A binder at this site on YigI, a medium/long-chain acyl-CoA thioesterase from Planctomycetota, faces mixed chemistry: aromatic rings on a helix, hydrogen-bonding backbone along a strand, and charged loops nearby. Here a nanobody has to accommodate them all. Every structure and outcome below is computed, so statements about binding are predictions rather than measurements.

Target sequence: MRIYDFLGIRVDSAGGRKARLRLPWRPELTQPLGYVHGGIIATLADAAAGWALFPEVERAEGCTTLQMQVNFLAPVVKTDMVAVAKIVRLGRTTALMDVEVKTGRTLCAKALVTYHIKR

Starting nanobody: QVQLQESGGGLVQAGGSLRLSCAASGTISDFDVVGWYRQAPGKERELVAGILSDGVTLYADSVKSRFTISRDNAKNTVYLQMNSLKPEDTAVYYCAAFYMGSDFKIYWGQGTQVTVSS

Predicted complex (target, then binder):
Amino acid sequence: MRIYDFLGIRVDSAGGRKARLRLPWRPELTQPLGYVHGGIIATLADAAAGWALFPEVERAEGCTTLQMQVNFLAPVVKTDMVAVAKIVRLGRTTALMDVEVKTGRTLCAKALVTYHIKR
Amino acid sequence: QVQLQESGGGLVQAGGSLRLSCAASGTISDFDVVGWYRQAPGKERELVAGILSDGVTLYADSVKSRFTISRDNAKNTVYLQMNSLKPEDTAVYYCAAFYMGSDFKIYWGQGTQVTVSS
């Protein structure tokens, strides 16, 4: 089972150097205090970065995450998350994406994600 | 190893229609996205349309409402129906298939030429 299907990550849109993904809340996503686990939030941010990038790669063999930095800004409790990724810089062999993760109107995480583009 | 083969390109008058096909040697429903890109001379390759494994479709704004992407799993083929063609749609059209796991892997077709004359 691929990780996005397992977690329930869904793609709302991708194109124009942006992507919007959502992750419906489930109790299996939580840590013992009832908050969505930070690793799940990080996984959603990484997925959003990839979906923002995929329309922009030409003749690439693939892409891999090189680095991700995530700031967790508010807990997520029993609510869905939406991630919006935007390409900040698209080079020949690397790309930098900015990702905001929100629950409702609350910004719950901010990430910078760097991908390697294998040509 | 996956191979993609495009067909259905050609010369067409403005306002006309074409249907592109992308046949895969592997199981096309196993990909997270199968899509069509196009590249006009001197331009960057751009995504035109994509179809996700769950059937969700994506379109570039420039082709929205005129182009329709669809998938026939029994024939292992993805189609791009292009209606109301404009000279600006002239390009080489490429099929691409993506695995979008933690890393993503991309398979490209060889391309098919579409030329729209006025």

Numbering runs sequentially along each chain, without an antibody scheme. Mutations are always in the binder. Each variant is made from, and compared with, the incumbent, the best design so far, which stays in place until outranked.

## Variant 1

What happens when V33W in CDR1 and F98W in CDR3 introduce tryptophans?

Result: The variant ranks far lower. Binder Val33 originally rests against target Trp51 and Phe54, and binder Phe98 also meets Phe54. Larger rings may crowd this patch, but the variant has no reliable pose to confirm it.

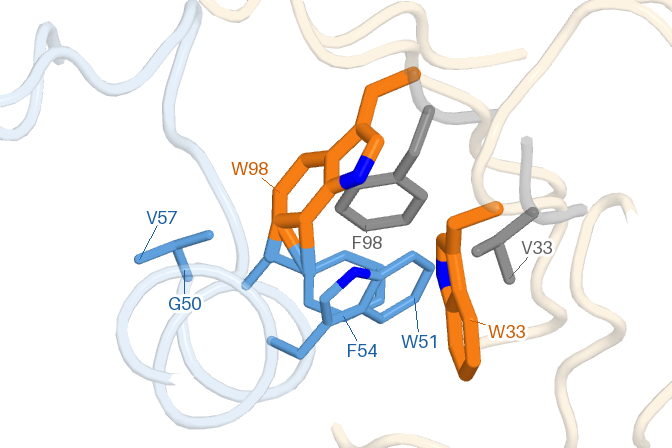
F98W and V33W near target Trp51 and Phe54, with old side chains gray, new ones orange and target residues blue. In every panel, a dashed line is a polar contact in that particular model; a bond that most other predictions lack is treated as absent in the text.

## Variant 2

How do F31L in CDR1 and Y99E, M100R and F104L in CDR3 fare together?

Result: The calculation strongly disfavors them, and placement becomes uncertain. Binder Phe31 and Tyr99 have little target contact to lose, whereas Met100 covers target Trp51 and Phe54, and Phe104 fits beside target Gly50. Charge in Met100's nonpolar setting could be costly, though no mutation is isolated.

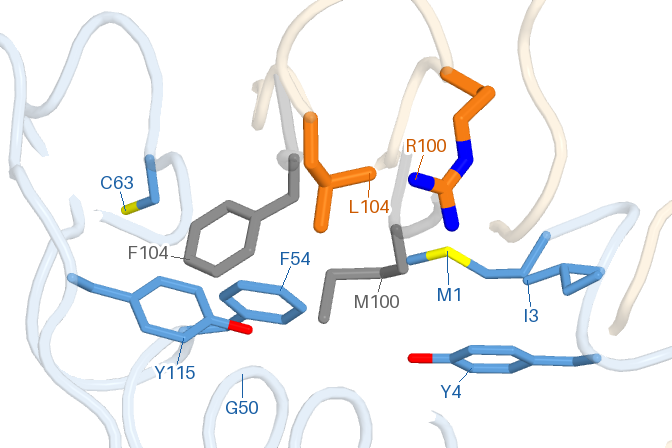
F104L and M100R near target Tyr4, Gly50, Phe54 and Tyr115.

## Variant 3

What does F104S do alone in CDR3?

Result: Predicted affinity decreases. Binder Phe104 lies against target Gly50, Leu53, Phe54, Cys63 and Tyr115, and its backbone hydrogen-bonds to that of Cys63. No dependable pose emerges for serine, which is probably too small and polar to fill this hydrophobic space.

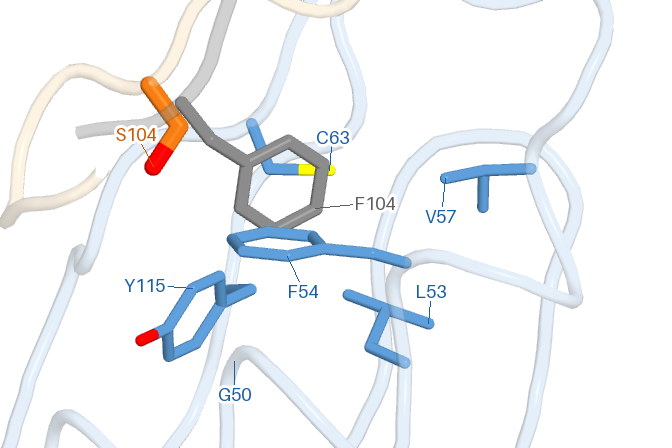
F104S among target Gly50, Leu53, Phe54, Cys63 and Tyr115.

## Variant 4

What if F104S comes with M100F and G101L in CDR3 and D32W in CDR1?

Result: This combination ranks much worse, with no clear binding geometry. Binder Asp32 only grazes target Trp51, while binder Gly101 makes a backbone hydrogen bond to target Tyr4. Added bulk at these positions and at Met100 does not rescue the serine.

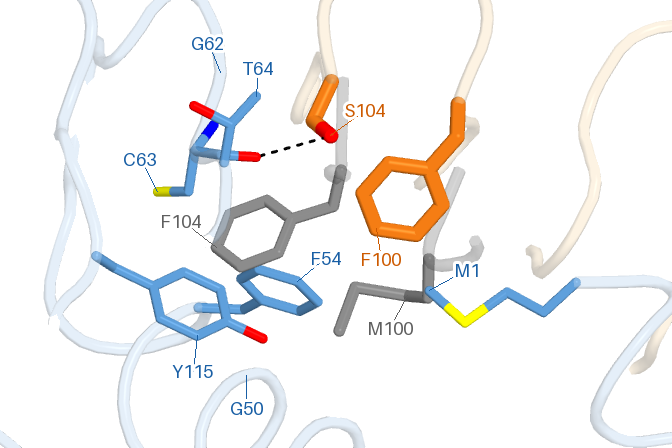
F104S and M100F near target Gly50, Phe54 and Tyr115.

## Variant 5

How does the binder respond to V33L in CDR1 with F98N, F104I and I106F in CDR3?

Result: Predicted affinity falls sharply. The first three original side chains all touch target Phe54, and binder Ile106 lies along target Val57 and Ala60 to Gly62. With so much packing altered and no trustworthy pose, the cause cannot be assigned.

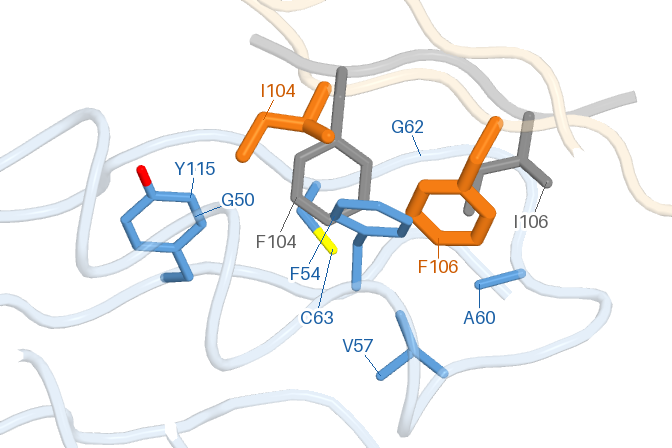
F104I and I106F near target Phe54, Val57, Ala60 and Cys63.

## Variant 6

What is the effect of the conservative CDR3 pair F98Y and I106V?

Result: The variant ranks lower, and its position on the target is unresolved. Tyrosine adds a hydroxyl to a ring that contacts target Phe54, while valine shortens the side chain beside target Val57. Either could impair the nonpolar fit.

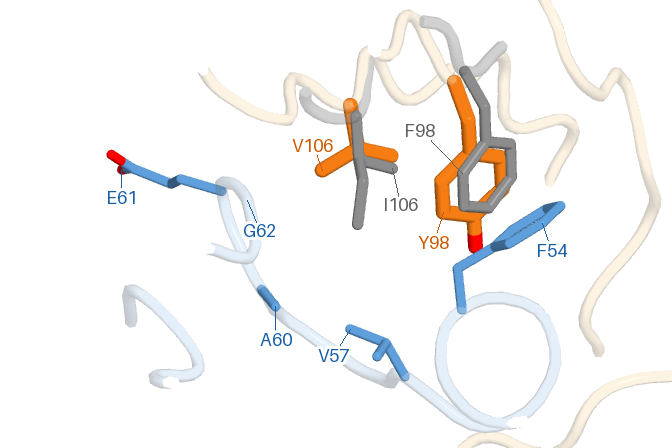
I106V and F98Y near target Phe54, Val57 and Ala60.

## Variant 7

What follows from D32G in CDR1 and L58P in CDR2?

Result: The pair is heavily disfavored by the calculation. Binder Asp32 is peripheral, but binder Leu58 leans on target Phe54. Proline may distort the binder's backbone and glycine may loosen CDR1, though the model is too uncertain to show either.

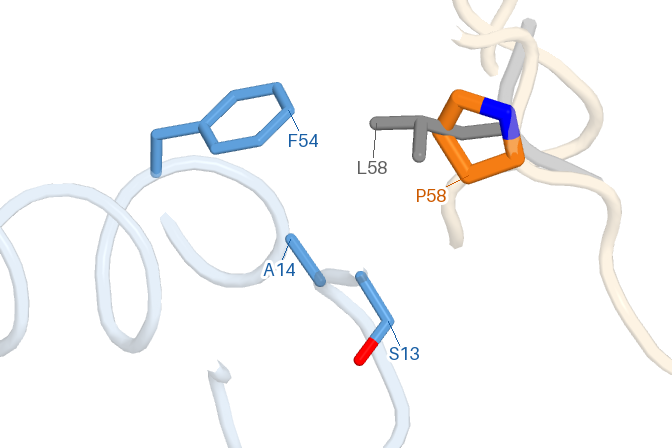
L58P near target Ser13, Ala14 and Phe54, with the variant laid onto the earlier design's pose.

## Variant 8

How do two CDR3 asparagines, F98N and D103N, perform?

Result: They rank far worse and yield no convincing pose. Binder Phe98 contacts target Phe54, and binder Asp103 contacts target Thr64. Putting a polar amide against an aromatic ring seems the likelier liability.

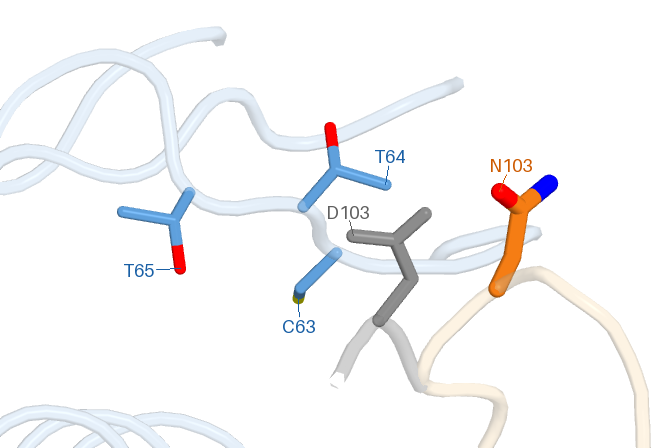
D103N beside target Cys63, Thr64 and Thr65.

## Variant 9

What about L52M in CDR2 with G101R, D103G and F104P in CDR3?

Result: Predicted affinity drops steeply, and the complex is poorly defined. Binder Leu52 originally touches target Val11 and Trp51, while the other positions meet target Tyr4, Thr64 and Cys63. Proline lacks a backbone NH and could disrupt pairing with Cys63, among several possible causes.

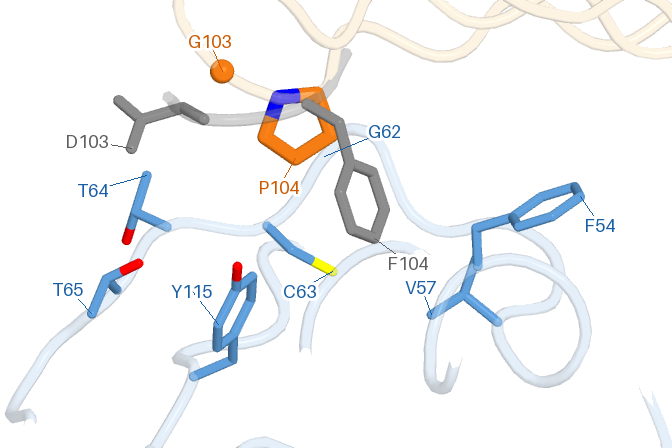
F104P and D103G near target Cys63, Thr64 and Tyr115, with the variant superimposed on the earlier design's pose.

## Variant 10

What does V33W do by itself in CDR1?

Result: It ranks much lower, so this mutation alone could account for Variant 1. No reliable pose is found, but the space valine occupies against target Trp51 and Phe54 appears too tight for an indole.

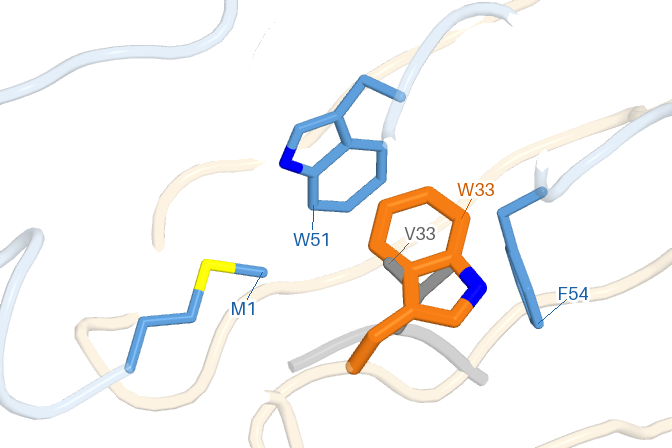
V33W near target Met1, Trp51 and Phe54.

## Variant 11

How do D30Y and V33M in CDR1 compare?

Result: The calculation disfavors them and leaves the pose in doubt. Binder Asp30 has no consistent target contact, which points tentatively to methionine: even a flexible chain may be too long beside target Trp51 and Phe54.

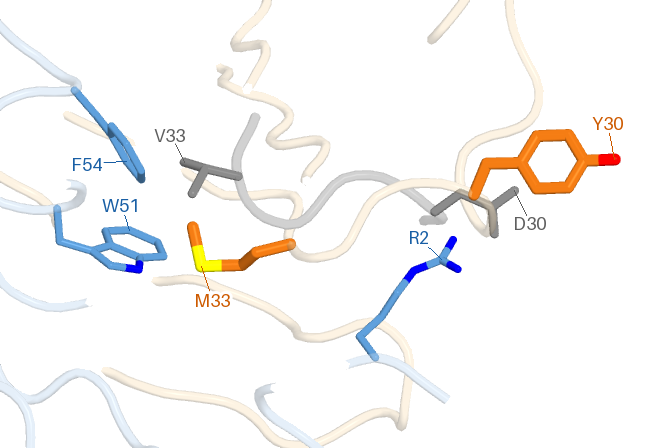
V33M and D30Y near target Arg2, Trp51 and Phe54.

## Variant 12

What happens with Y99R and F104I in CDR3?

Result: The variant ranks higher and becomes the incumbent. Binder Tyr99 brushes target Arg2, whereas Arg99 has no steady partner. Binder Ile104 keeps target Gly50, Cys63 and Tyr115 and the backbone bond to Cys63, but loses Leu53 and Phe54. Binder Gly101's bond to target Tyr4 also disappears.

These contacts do not explain the gain. Isoleucine's preference for extended backbones may help, but neither mutation is tested alone.

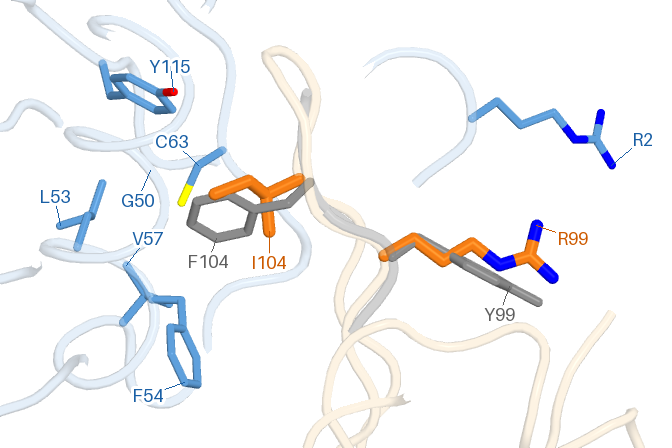
F104I and Y99R with target Arg2, Gly50, Cys63 and Tyr115.

## Variant 13

What do F98L and I106Y in CDR3 do to this incumbent?

Result: Predicted affinity increases, and both mutations carry forward. Binder Leu98 still touches target Phe54. Binder Tyr106 retains isoleucine's packing and its backbone pairing with target Glu61, and adds a hydrogen bond to the backbone of target Phe54. The smaller leucine may make room for the tyrosine, so credit stays with the pair.

Elsewhere, binder Ile104 reaches target Phe54 and binder Gly101 regains its bond, while binder Ser102 loses its pairing with target Thr65.

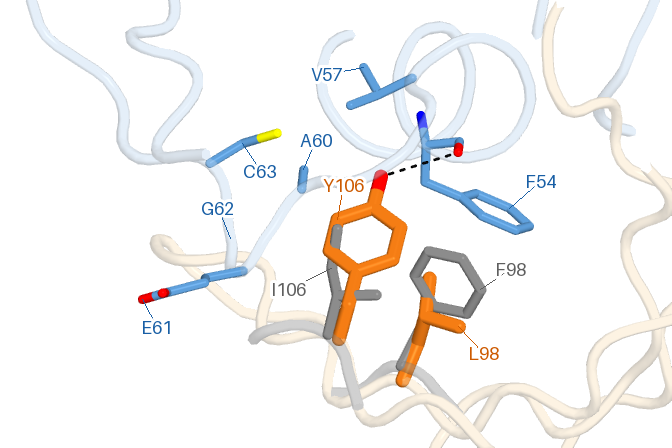
I106Y and F98L near target Phe54, Val57, Ala60 and Glu61.

## Variant 14

How do M100L and Y106K in CDR3 fare?

Result: The variant ranks far worse, with no credible pose. Leucine branches where methionine lies against target Trp51 and Phe54. Lysine replaces the ring and hydroxyl of binder Tyr106 with a charged chain, which may suit the neighborhood of target Val57 poorly.

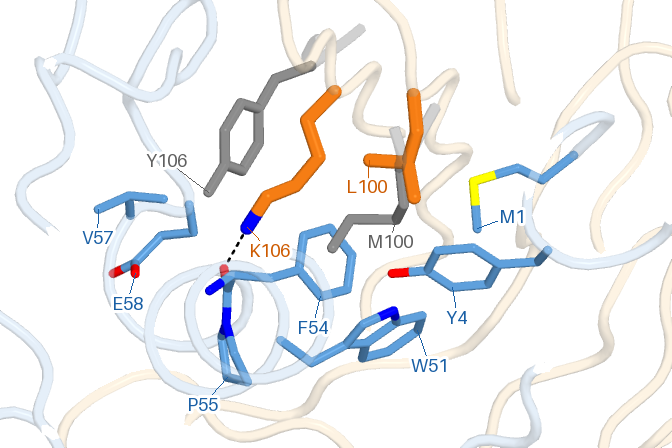
Y106K and M100L near target Trp51, Phe54, Val57 and Glu58.

## Variant 15

What comes of L58Y in CDR2 with D103N in CDR3?

Result: The calculation strongly disfavors the pair. Binder Leu58 sits against target Ala14 and Phe54, but tyrosine only skims them, suggesting a poorer fit. Binder Asn103 keeps the hydrogen bond to target Thr64 without aspartate's packing. Binder Ser102 pairs with target Thr65 again and binder Tyr106 reaches target Cys63, while binder Gly101's bond is lost.

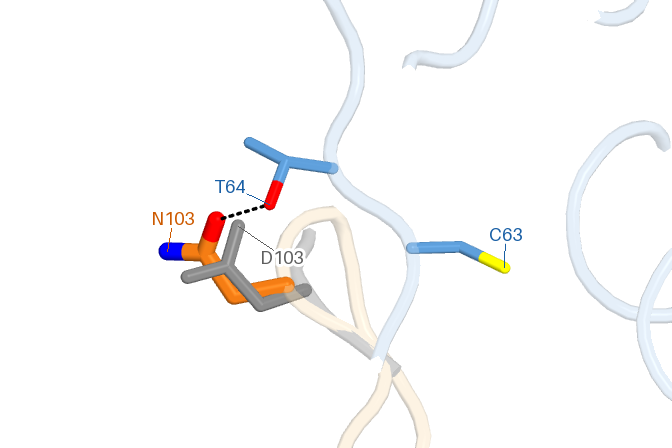
D103N beside target Cys63 and Thr64.

## Variant 16

What is the effect of D103P and Y106I in CDR3?

Result: Predicted affinity decreases. Both new side chains keep their packing, but binder Pro103 loses the hydrogen bond to target Thr64, and binder Ile106 loses the one to target Phe54. These losses plausibly outweigh new bonds from binder Ser102 to target Thr64 and Thr65.

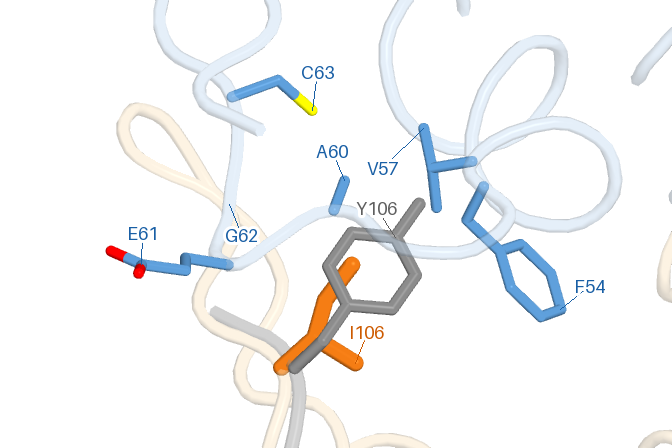
Y106I near target Phe54, Val57, Ala60 and Glu61.

## Variant 17

What does D103N do alone in CDR3?

Result: It ranks better and joins the incumbent. The amide preserves the hydrogen bond to target Thr64, and the backbone of binder Ser102 pairs with target Thr65, although binder Gly101's bond and Ile104's contact with target Phe54 are lost. Removing a charge may make this position cheaper to bury.

Variant 15 differs from this one only by L58Y, which therefore accounts for its low ranking.

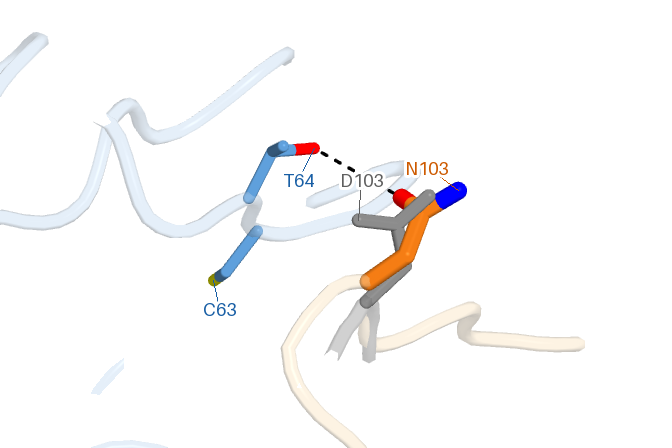
D103N next to target Cys63 and Thr64.

## Variant 18

How do L52T, S53W and D54Q in CDR2 perform with R99Y in CDR3?

Result: The calculation favors this variant, which becomes the incumbent. Binder Ser53 and Asp54 have no stable contacts, but their replacements do. Binder Trp53 nestles among target Arg2, Tyr4, Asp5, Val11 and Trp51, hydrogen-bonding to Asp5. Binder Gln54 bonds to the backbone of target Ile9 and Val11 and touches Arg10.

Binder Thr52 keeps target Trp51 but gives up Val11, and the restored Tyr99 has no steady contact. The backbone of binder residues 29 to 31 now bonds to target Arg2. The broader interface probably explains the gain, though no single mutation can claim it.

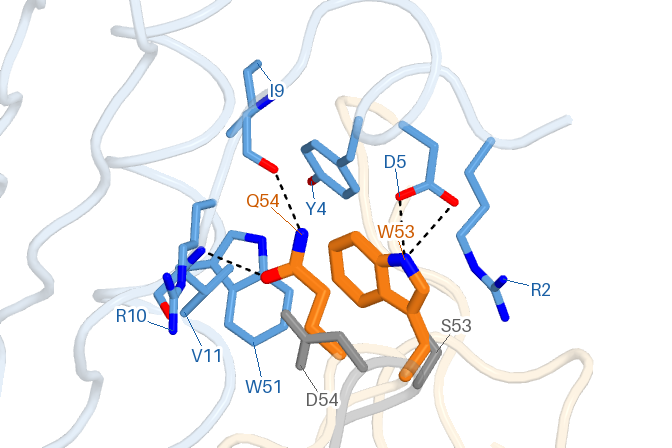
S53W and D54Q among target Arg2, Tyr4, Asp5, Ile9, Val11 and Trp51.

## The resulting design

Variant 18 is the best overall, ranking far above the start with a confidently predicted interface. It carries L52T, S53W, D54Q, F98L, D103N, F104I and I106Y.

Final sequence: QVQLQESGGGLVQAGGSLRLSCAASGTISDFDVVGWYRQAPGKERELVAGITWQGVTLYADSVKSRFTISRDNAKNTVYLQMNSLKPEDTAVYYCAALYMGSNIKYYWGQGTQVTVSS

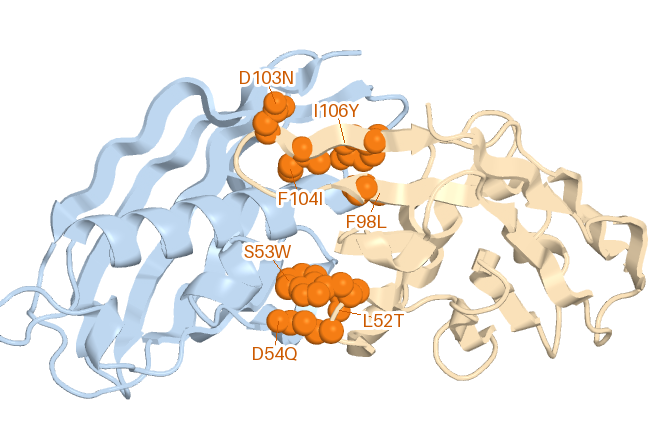
The whole final complex, with the target pale blue, the binder pale orange and side chains that differ from the start as orange spheres.

## What this target wants

Around target Trp51 and Phe54, the predictions favor modest nonpolar side chains: binder Val33, Leu47, Leu58, Leu98 and Met100.

Along the target strand from Glu61 to Thr65, they favor backbone pairing with binder positions 102, 104 and 106. The preferred side chains are a neutral hydrogen-bonding amide at 103, a hydrophobe such as isoleucine at 104, and a tyrosine at 106 that reaches the backbone of target Phe54.

Near the target's N-terminus, they favor a large aromatic at binder position 53 and an amide at 54, introduced together with Thr52.

The predictions argue against tryptophan at binder position 33, serine at 104 and tyrosine at 58. Proline in the paired CDR3 segment, and charged or polar replacements against the aromatic patch, also look unfavorable, though that evidence comes only from combined mutations.